Mutating a helical minibinder against a Xanthomonadaceae monooxygenase

An arginine on one of the target's helices was the landmark of this site, a long, positively charged side chain among alanines and a glycine. The target was an antibiotic biosynthesis monooxygenase from Xanthomonadaceae, possibly one domain of it, and the binder had 84 residues. Nothing here was measured: all structures and outcomes were computed.

Target sequence: MKLDDWFGGANIVEARAKIVAILTAKPGQARALEELLRGMVAPSRAEPGNLRWDIWQDSAEPGRFVLDELYRDQAAVAAHRGTAHFQHYLAVIDTLAQRQAHVVLPFVVADLVPAPSTREPKPGDAT

Starting binder: NAEKSEAQRRREAARAVERLIGAVGKALQEKGPSRELRRYLRRLRRLARRSDDRYLIVEILGMMKVVRRELERRRAAGEDDDDQ

Backbone model:
Amino acid sequence: MKLDDWFGGANIVEARAKIVAILTAKPGQARALEELLRGMVAPSRAEPGNLRWDIWQDSAEPGRFVLDELYRDQAAVAAHRGTAHFQHYLAVIDTLAQRQAHVVLPFVVADLVPAPSTREPKPGDAT
Amino acid sequence: NAEKSEAQRRREAARAVERLIGAVGKALQEKGPSRELRRYLRRLRRLARRSDDRYLIVEILGMMKVVRRELERRRAAGEDDDDQ
């Protein structure tokens, strides 16, 4: 499988895009980090292409947060990264936390849709 | 020592990619001229060629496809504002 085969054509442009970020507060910065992240919620969720923007907290390390972000497509991710709230976040986050962030795409799996009489699985679905 | 660590270089490169993608996203939202999008496409291409980070390359190539698709849409719709 060549990279272009999975990222070429309409699939990468139209596929859902997810961002998973892990943020571990630096010493003394947990409260500031929490405040920054809370301020991101409403404006990120208001973006037309955002489908999810949730904060999860590590069950064992209260200064570690996980961002669960879902966007309609790659253009929506780009739009998010162009917002003022994202630009502010990006400008300050490294002073508050160690950050790992990954843009991830759907992994093709079996997509068996119970038929309402006329739908067939699409070519290319993993079954 | 005076040299940046590998991890620090990777973080700095990732931040630069995030900023450039953000600039592209803003240009797309504001319906910026096709000349501007083509300049971003060239910058993305240069960044991809210089990178040795597979994850960053994938993000850059994905964004290049987004920009190319928008430019193609404009051309097909007669909305291309480039000088001929």

That arginine was the target's Arg81. In the starting model, the binder's first helix ran along target residues from Ala78 to Asp94, while its third helix reached Val103 and the region from Leu3 to Glu14. A script chose the mutations, and each candidate was built on and compared with the current lead, initially the starting binder. Mutations always refer to the binder.

Predicted affinity after M63F stood far below that of the current lead. Met63, on the binder's third helix, had rested against the target's Ala78, and the candidate could not be docked reliably. A rigid ring may have fitted that spot less well than a flexible methionine.

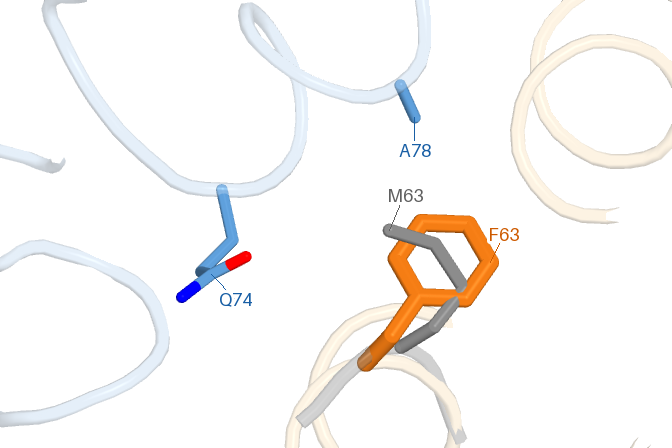
M63F overlaid on the lead's pose near target Gln74 and Ala78, with the old side chain gray, the new one orange and target residues blue. Only one of the repeated predictions is pictured each time, with dashes for its possible hydrogen bonds; some don't hold up in repeat predictions, and the text doesn't count them.

Under P33S/A77S, predicted binding was worse. Neither Pro33, in a binder loop, nor Ala77, on the third helix, had kept up a contact with the target, and the candidate's placement was uncertain. The contacts did not explain this, though serines could have loosened the binder's own fold.

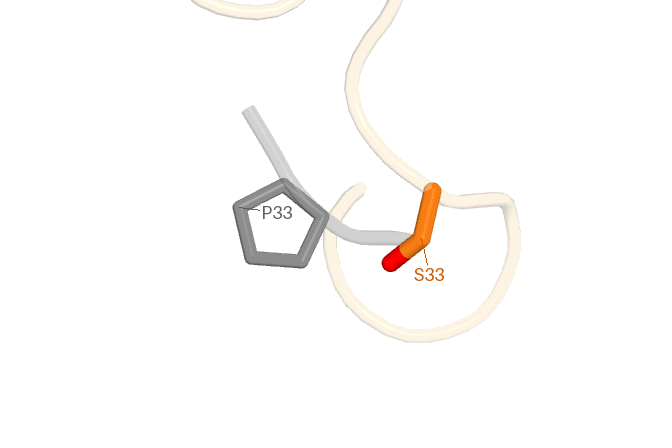
P33S, with no target residue near enough to be drawn.

The modelled consequence of V58P was weakened binding. The binder's Val58 had leaned on the target's Phe7, and no dependable complex emerged with proline. Proline lacks the backbone NH that a helix uses for hydrogen bonding, so it may have distorted the third helix.

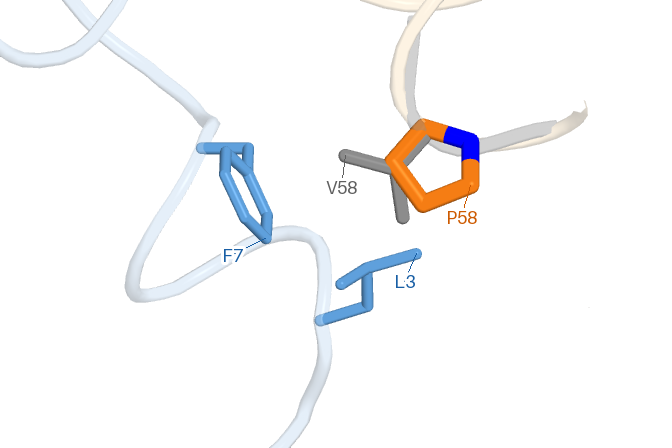
V58P overlaid on the lead's pose beside target Leu3 and Phe7.

For E59K/M63H, the predicted verdict was a greatly impaired binder. On the third helix, Glu59 had formed a salt bridge with the target's Arg81 and lain against Val103, while Met63 covered Ala78. The new binding mode was unresolved. Lysine would face a like charge and histidine would put a polar ring against a methyl group, so either could have been responsible.

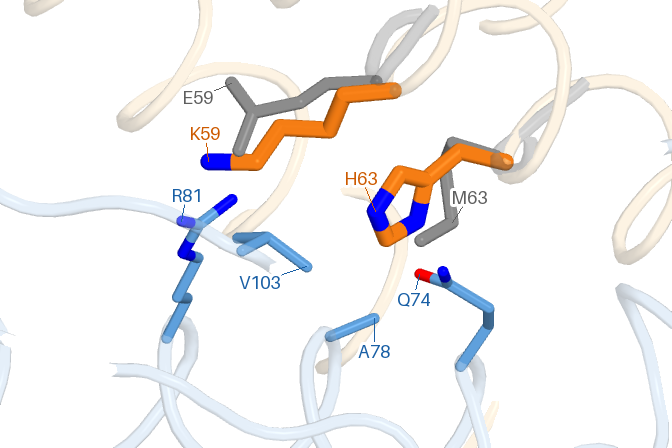
E59K/M63H overlaid on the lead's pose among target Gln74, Ala78, Arg81 and Val103.

Computed affinity after E18Q fell below that of the current lead. Glu18, on the binder's first helix, had paired with the target's Arg81 and Arg99 and touched Leu90. The candidate had no trustworthy pose. Glutamine is nearly the same size but neutral, which suggested that the charge mattered.

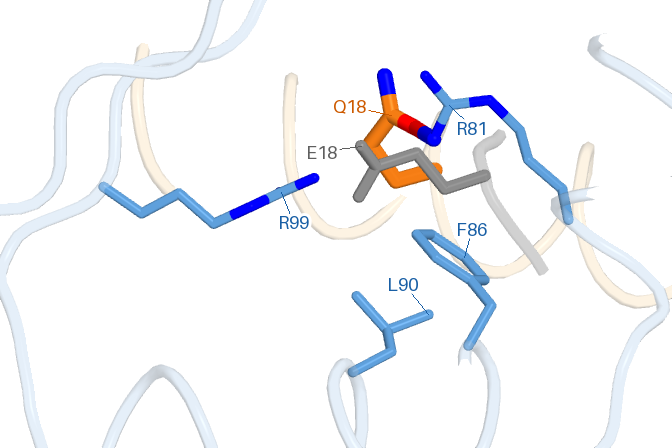
E18Q with target Arg81, Phe86, Leu90 and Arg99.

With R19D/R69E, binding was predicted to be far worse. The binder's Arg19 had only grazed the target's Leu90, but Arg69 had lain across Val13 and Glu14 and formed a salt bridge with the latter. No reliable arrangement was found. Repulsion between Glu69 and the target's Glu14 was plausible, although aspartate beside a leucine could also have hurt.

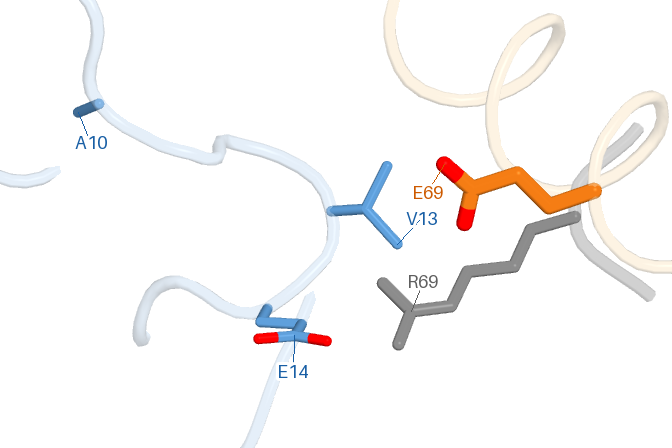
R69E near target Ala10, Val13 and Glu14.

A14R/K65R strengthened predicted binding. On the binder's first helix, Ala14 had made no lasting contact, whereas Arg14 brushed the target's Arg99 and Ala101. On the third, Lys65 had paired with Asp4, hydrogen-bonded to the Phe7 backbone and touched Phe7, Ile12 and Val13. Arg65 kept the Asp4 salt bridge and otherwise lay against Leu3. The binder's Glu18 also gained contact with the target's Phe86. These exchanges did not clearly explain the gain or single out either mutation. Both were carried forward in the current lead.

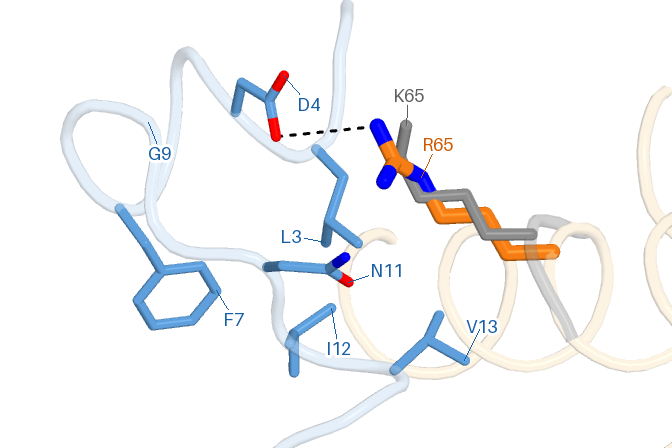
K65R with nearby target residues including Leu3, Asp4, Phe7, Ile12 and Val13.

R54E/E59W came out as a greatly impaired binder in the predictions. On the third helix, Arg54 had rested against the target's Trp6, and Glu59 had held its salt bridge to Arg81. The candidate could not be placed with confidence. Glutamate suits an aromatic face less well than arginine, and tryptophan added bulk while removing the charge opposite Arg81, so both were suspects.

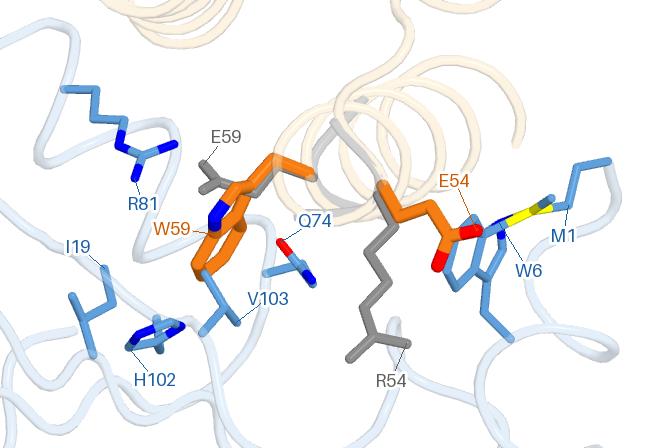
R54E/E59W overlaid on the lead's pose, with target residues including Trp6, Arg81 and Val103.

Expected affinity after I21D/R69N stood far below that of the current lead. Ile21, on the binder's first helix, had nestled against the target's Ala78 and Arg81, and Arg69 had paired with Glu14. The new pose was uncertain. Aspartate might look attractive near Arg81, but it sacrificed a hydrophobic side chain, while the short, neutral asparagine could not replace a salt bridge. Their shares of the loss were unknown.

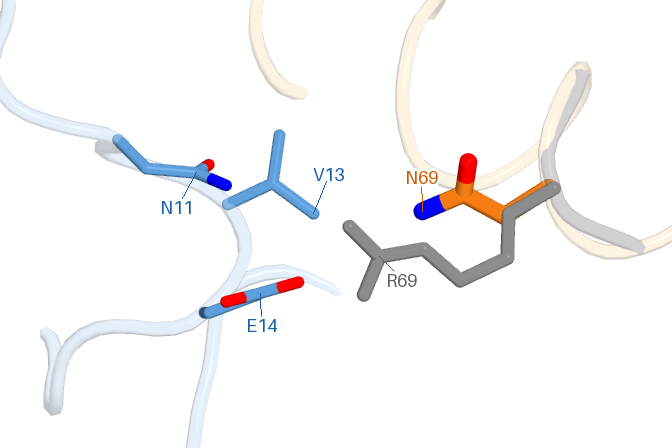
R69N overlaid on the lead's pose near target Asn11, Val13 and Glu14.

Under K26E, modelled binding was far worse. Lys26, on the binder's first helix, had only skimmed the target's Gly82, and the candidate gave no dependable complex. So faint a contact did not account for the drop, though the charge reversal may have had effects beyond it.

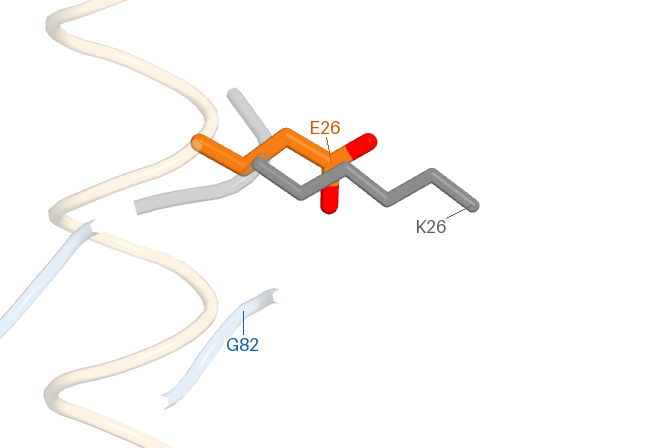
K26E beside target Gly82.

The predicted consequence of R19I was stronger binding. Where the binder's Arg19 had made glancing contact with the target's Leu90, Ile19 sat firmly against it. A branched hydrocarbon is a natural partner for leucine, which probably explained the gain and fitted the earlier loss in the candidate carrying aspartate here. This candidate became the current lead.

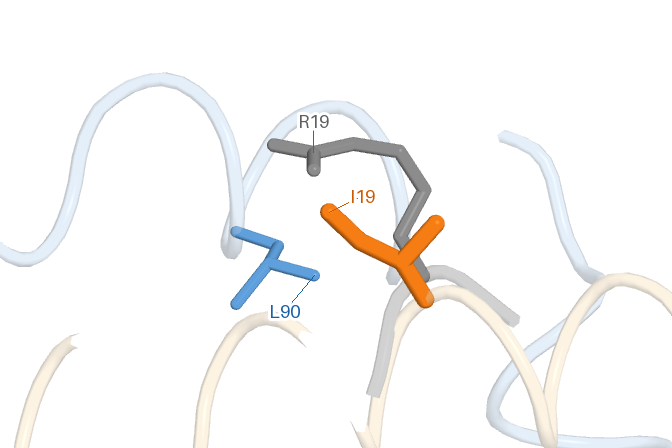
R19I beside target Leu90.

For R15E/E59Q, the computed verdict was a severely impaired binder. Arg15, on the first helix, had lain against the target's Leu90 and hydrogen-bonded to its backbone, while Glu59 paired with Arg81. The candidate's position was unresolved. Glutamate could not donate that hydrogen bond and glutamine could not form that salt bridge, so there were likely costs on both helices.

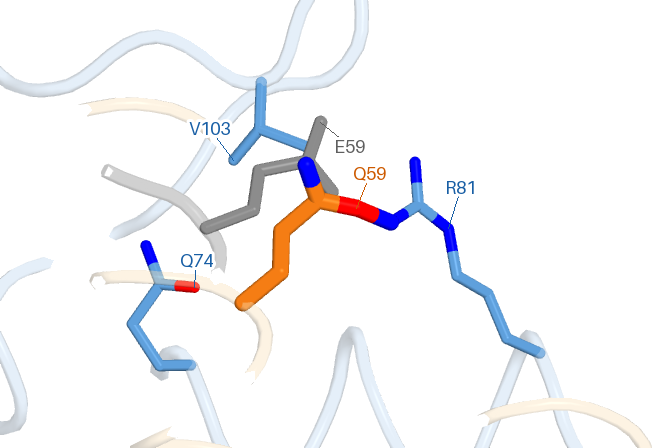
E59Q with target Gln74, Arg81 and Val103.

Predicted affinity after V58A/E59S lay far below that of the current lead. By this stage the binder's Val58 had no persistent target contact, whereas Glu59 still engaged the target's Arg81 and Val103. No reliable pose emerged. Serine's lack of reach and charge seemed the likelier cause, though the alanine could not be ruled out.

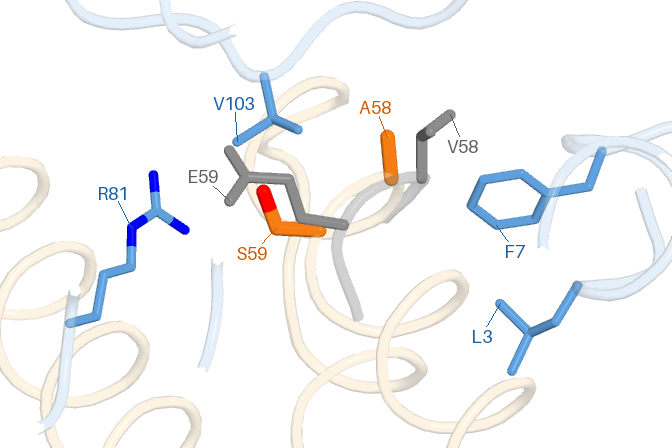
V58A/E59S with target Leu3, Phe7, Arg81 and Val103.

With G25F, binding was expected to be far worse. Gly25, on the binder's first helix, had lightly touched the target's Ala78 and Ala79, and the candidate did not dock convincingly. The helices probably passed too closely there to admit a phenyl ring.

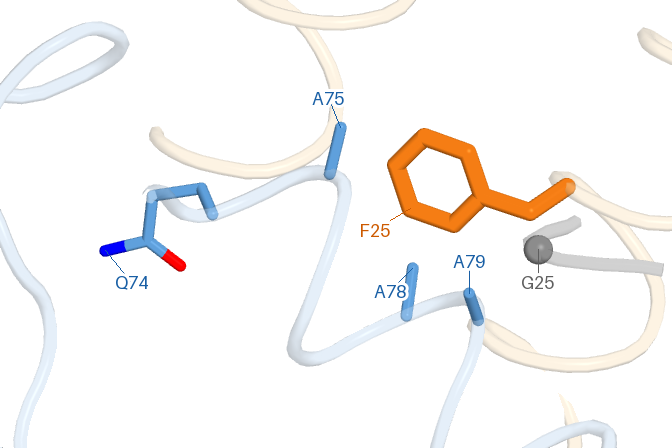
G25F overlaid on the lead's pose near target Gln74, Ala75, Ala78 and Ala79.

E30K/G62I greatly strengthened predicted binding. Binder position 30, on the first helix, had no regular target contact before or after. On the third helix, Gly62 had just reached the target's Ile12 and Val13, whereas Ile62 fitted against Ile12 and Gln74. The binder's Lys26 also settled against the target's Gly82. Isoleucine plausibly filled empty space and steadied the helix, but it was never tested apart from the charge change at position 30. Both mutations went into the current lead.

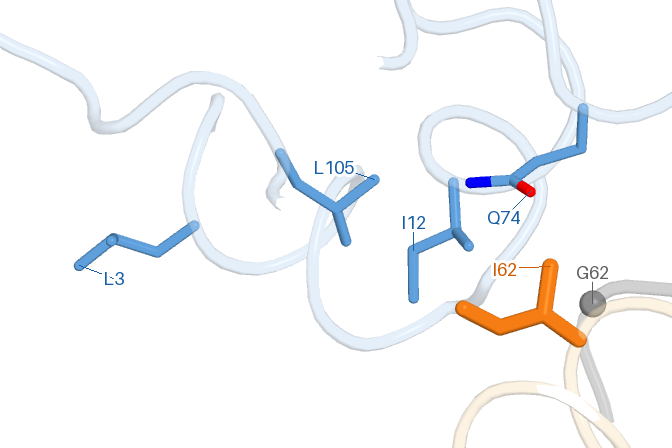
G62I among target Leu3, Ile12, Gln74 and Leu105.

R11A/E59K was judged a greatly impaired binder by the modelling. On the first helix, Arg11 had rested against the target's Asp94, a contact that alanine lost. Lys59 put a positive charge near Arg81 in place of the salt bridge and no longer lay against Val103. The binder's Arg14 lost contact with Arg99, and its Glu18 with Phe86 and Leu90, although Arg65 gained Leu3. Repulsion may have unsettled the interface, but R11A could have contributed.

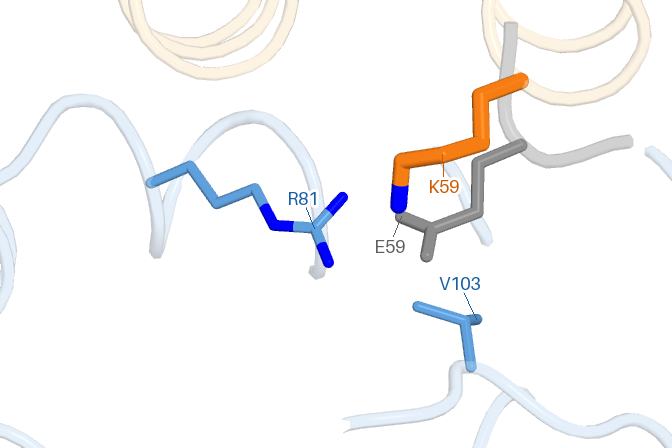
E59K with target Arg81 and Val103.

Computed affinity after M63F, now made on the current lead, stood far below that lead's. Phe63 touched the target's Ala78 just as methionine had, but on the binder's first helix Arg14 lost the target's Arg99, Lys26 lost Gly82 and Gln29 lost Ala79. The ring seemed to keep its local contact at the price of displacing the neighbouring helix.

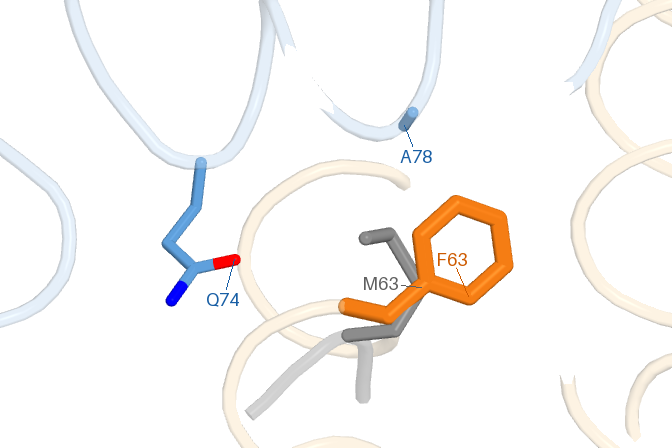
M63F with target Gln74 and Ala78.

Under R15T/M63F, predicted binding was far worse. The binder's Thr15 only brushed the target's Leu90 and Asp94, without arginine's backbone hydrogen bond, while Phe63 stayed against Ala78. The binder's Glu18 gained a salt bridge to Arg81 and its Val66 reached Gln74, but Arg14 and Gln29 lost their partners, Arg99 and Ala79. Since M63F alone had already caused a large drop, threonine's own effect was unclear.

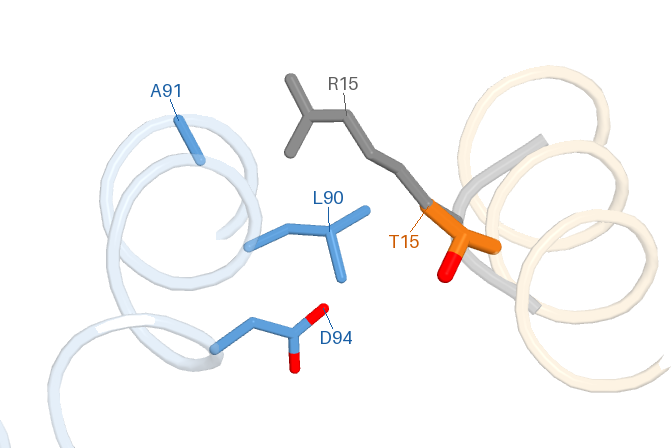
R15T near target Leu90, Ala91 and Asp94.

The best design overall was the lead carrying A14R/R19I/E30K/G62I/K65R. It was predicted to bind far better than the starting binder, with a confidently modelled interface.

Final binder: NAEKSEAQRRREARRAVEILIGAVGKALQKKGPSRELRRYLRRLRRLARRSDDRYLIVEILIMMRVVRRELERRRAAGEDDDDQ

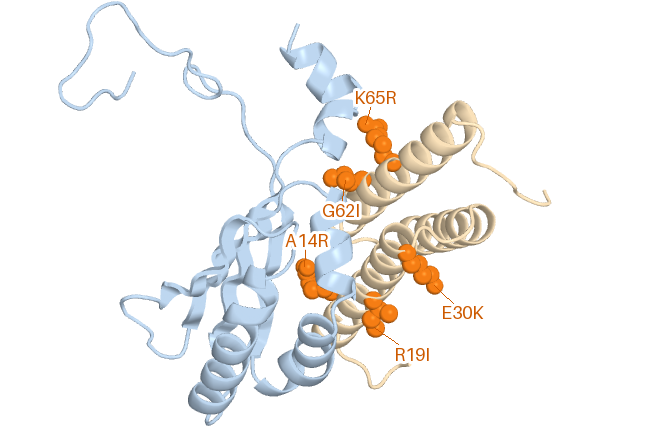
The whole final complex, with the target pale blue, the binder pale orange and side chains that differ from the start as orange spheres.

The predictions favored acidic binder residues facing this target's arginines: Glu18, paired with Arg99 in the final model, and Glu59, paired with Arg81. Every candidate that replaced Glu59 fared far worse, although each carried a second mutation. With similar caution, they favored binder Arg69 opposite the target's Glu14, Arg15 at the Leu90 backbone and Arg11 beside Asp94. Lys26 near the target's Gly82 was also preferred over glutamate.

Around those charges, the models favored aliphatic side chains on the binder: Ile19 against the target's Leu90, Met63 against Ala78 and, on evidence from paired mutations, Ile21 against Ala78 and Arg81 and Ile62 against Ile12 and Gln74. They disfavored proline at binder position 58, removing or reversing the paired charges, and phenylalanine at positions 25 and 63, where the target's Ala78 appeared to leave little room for a ring.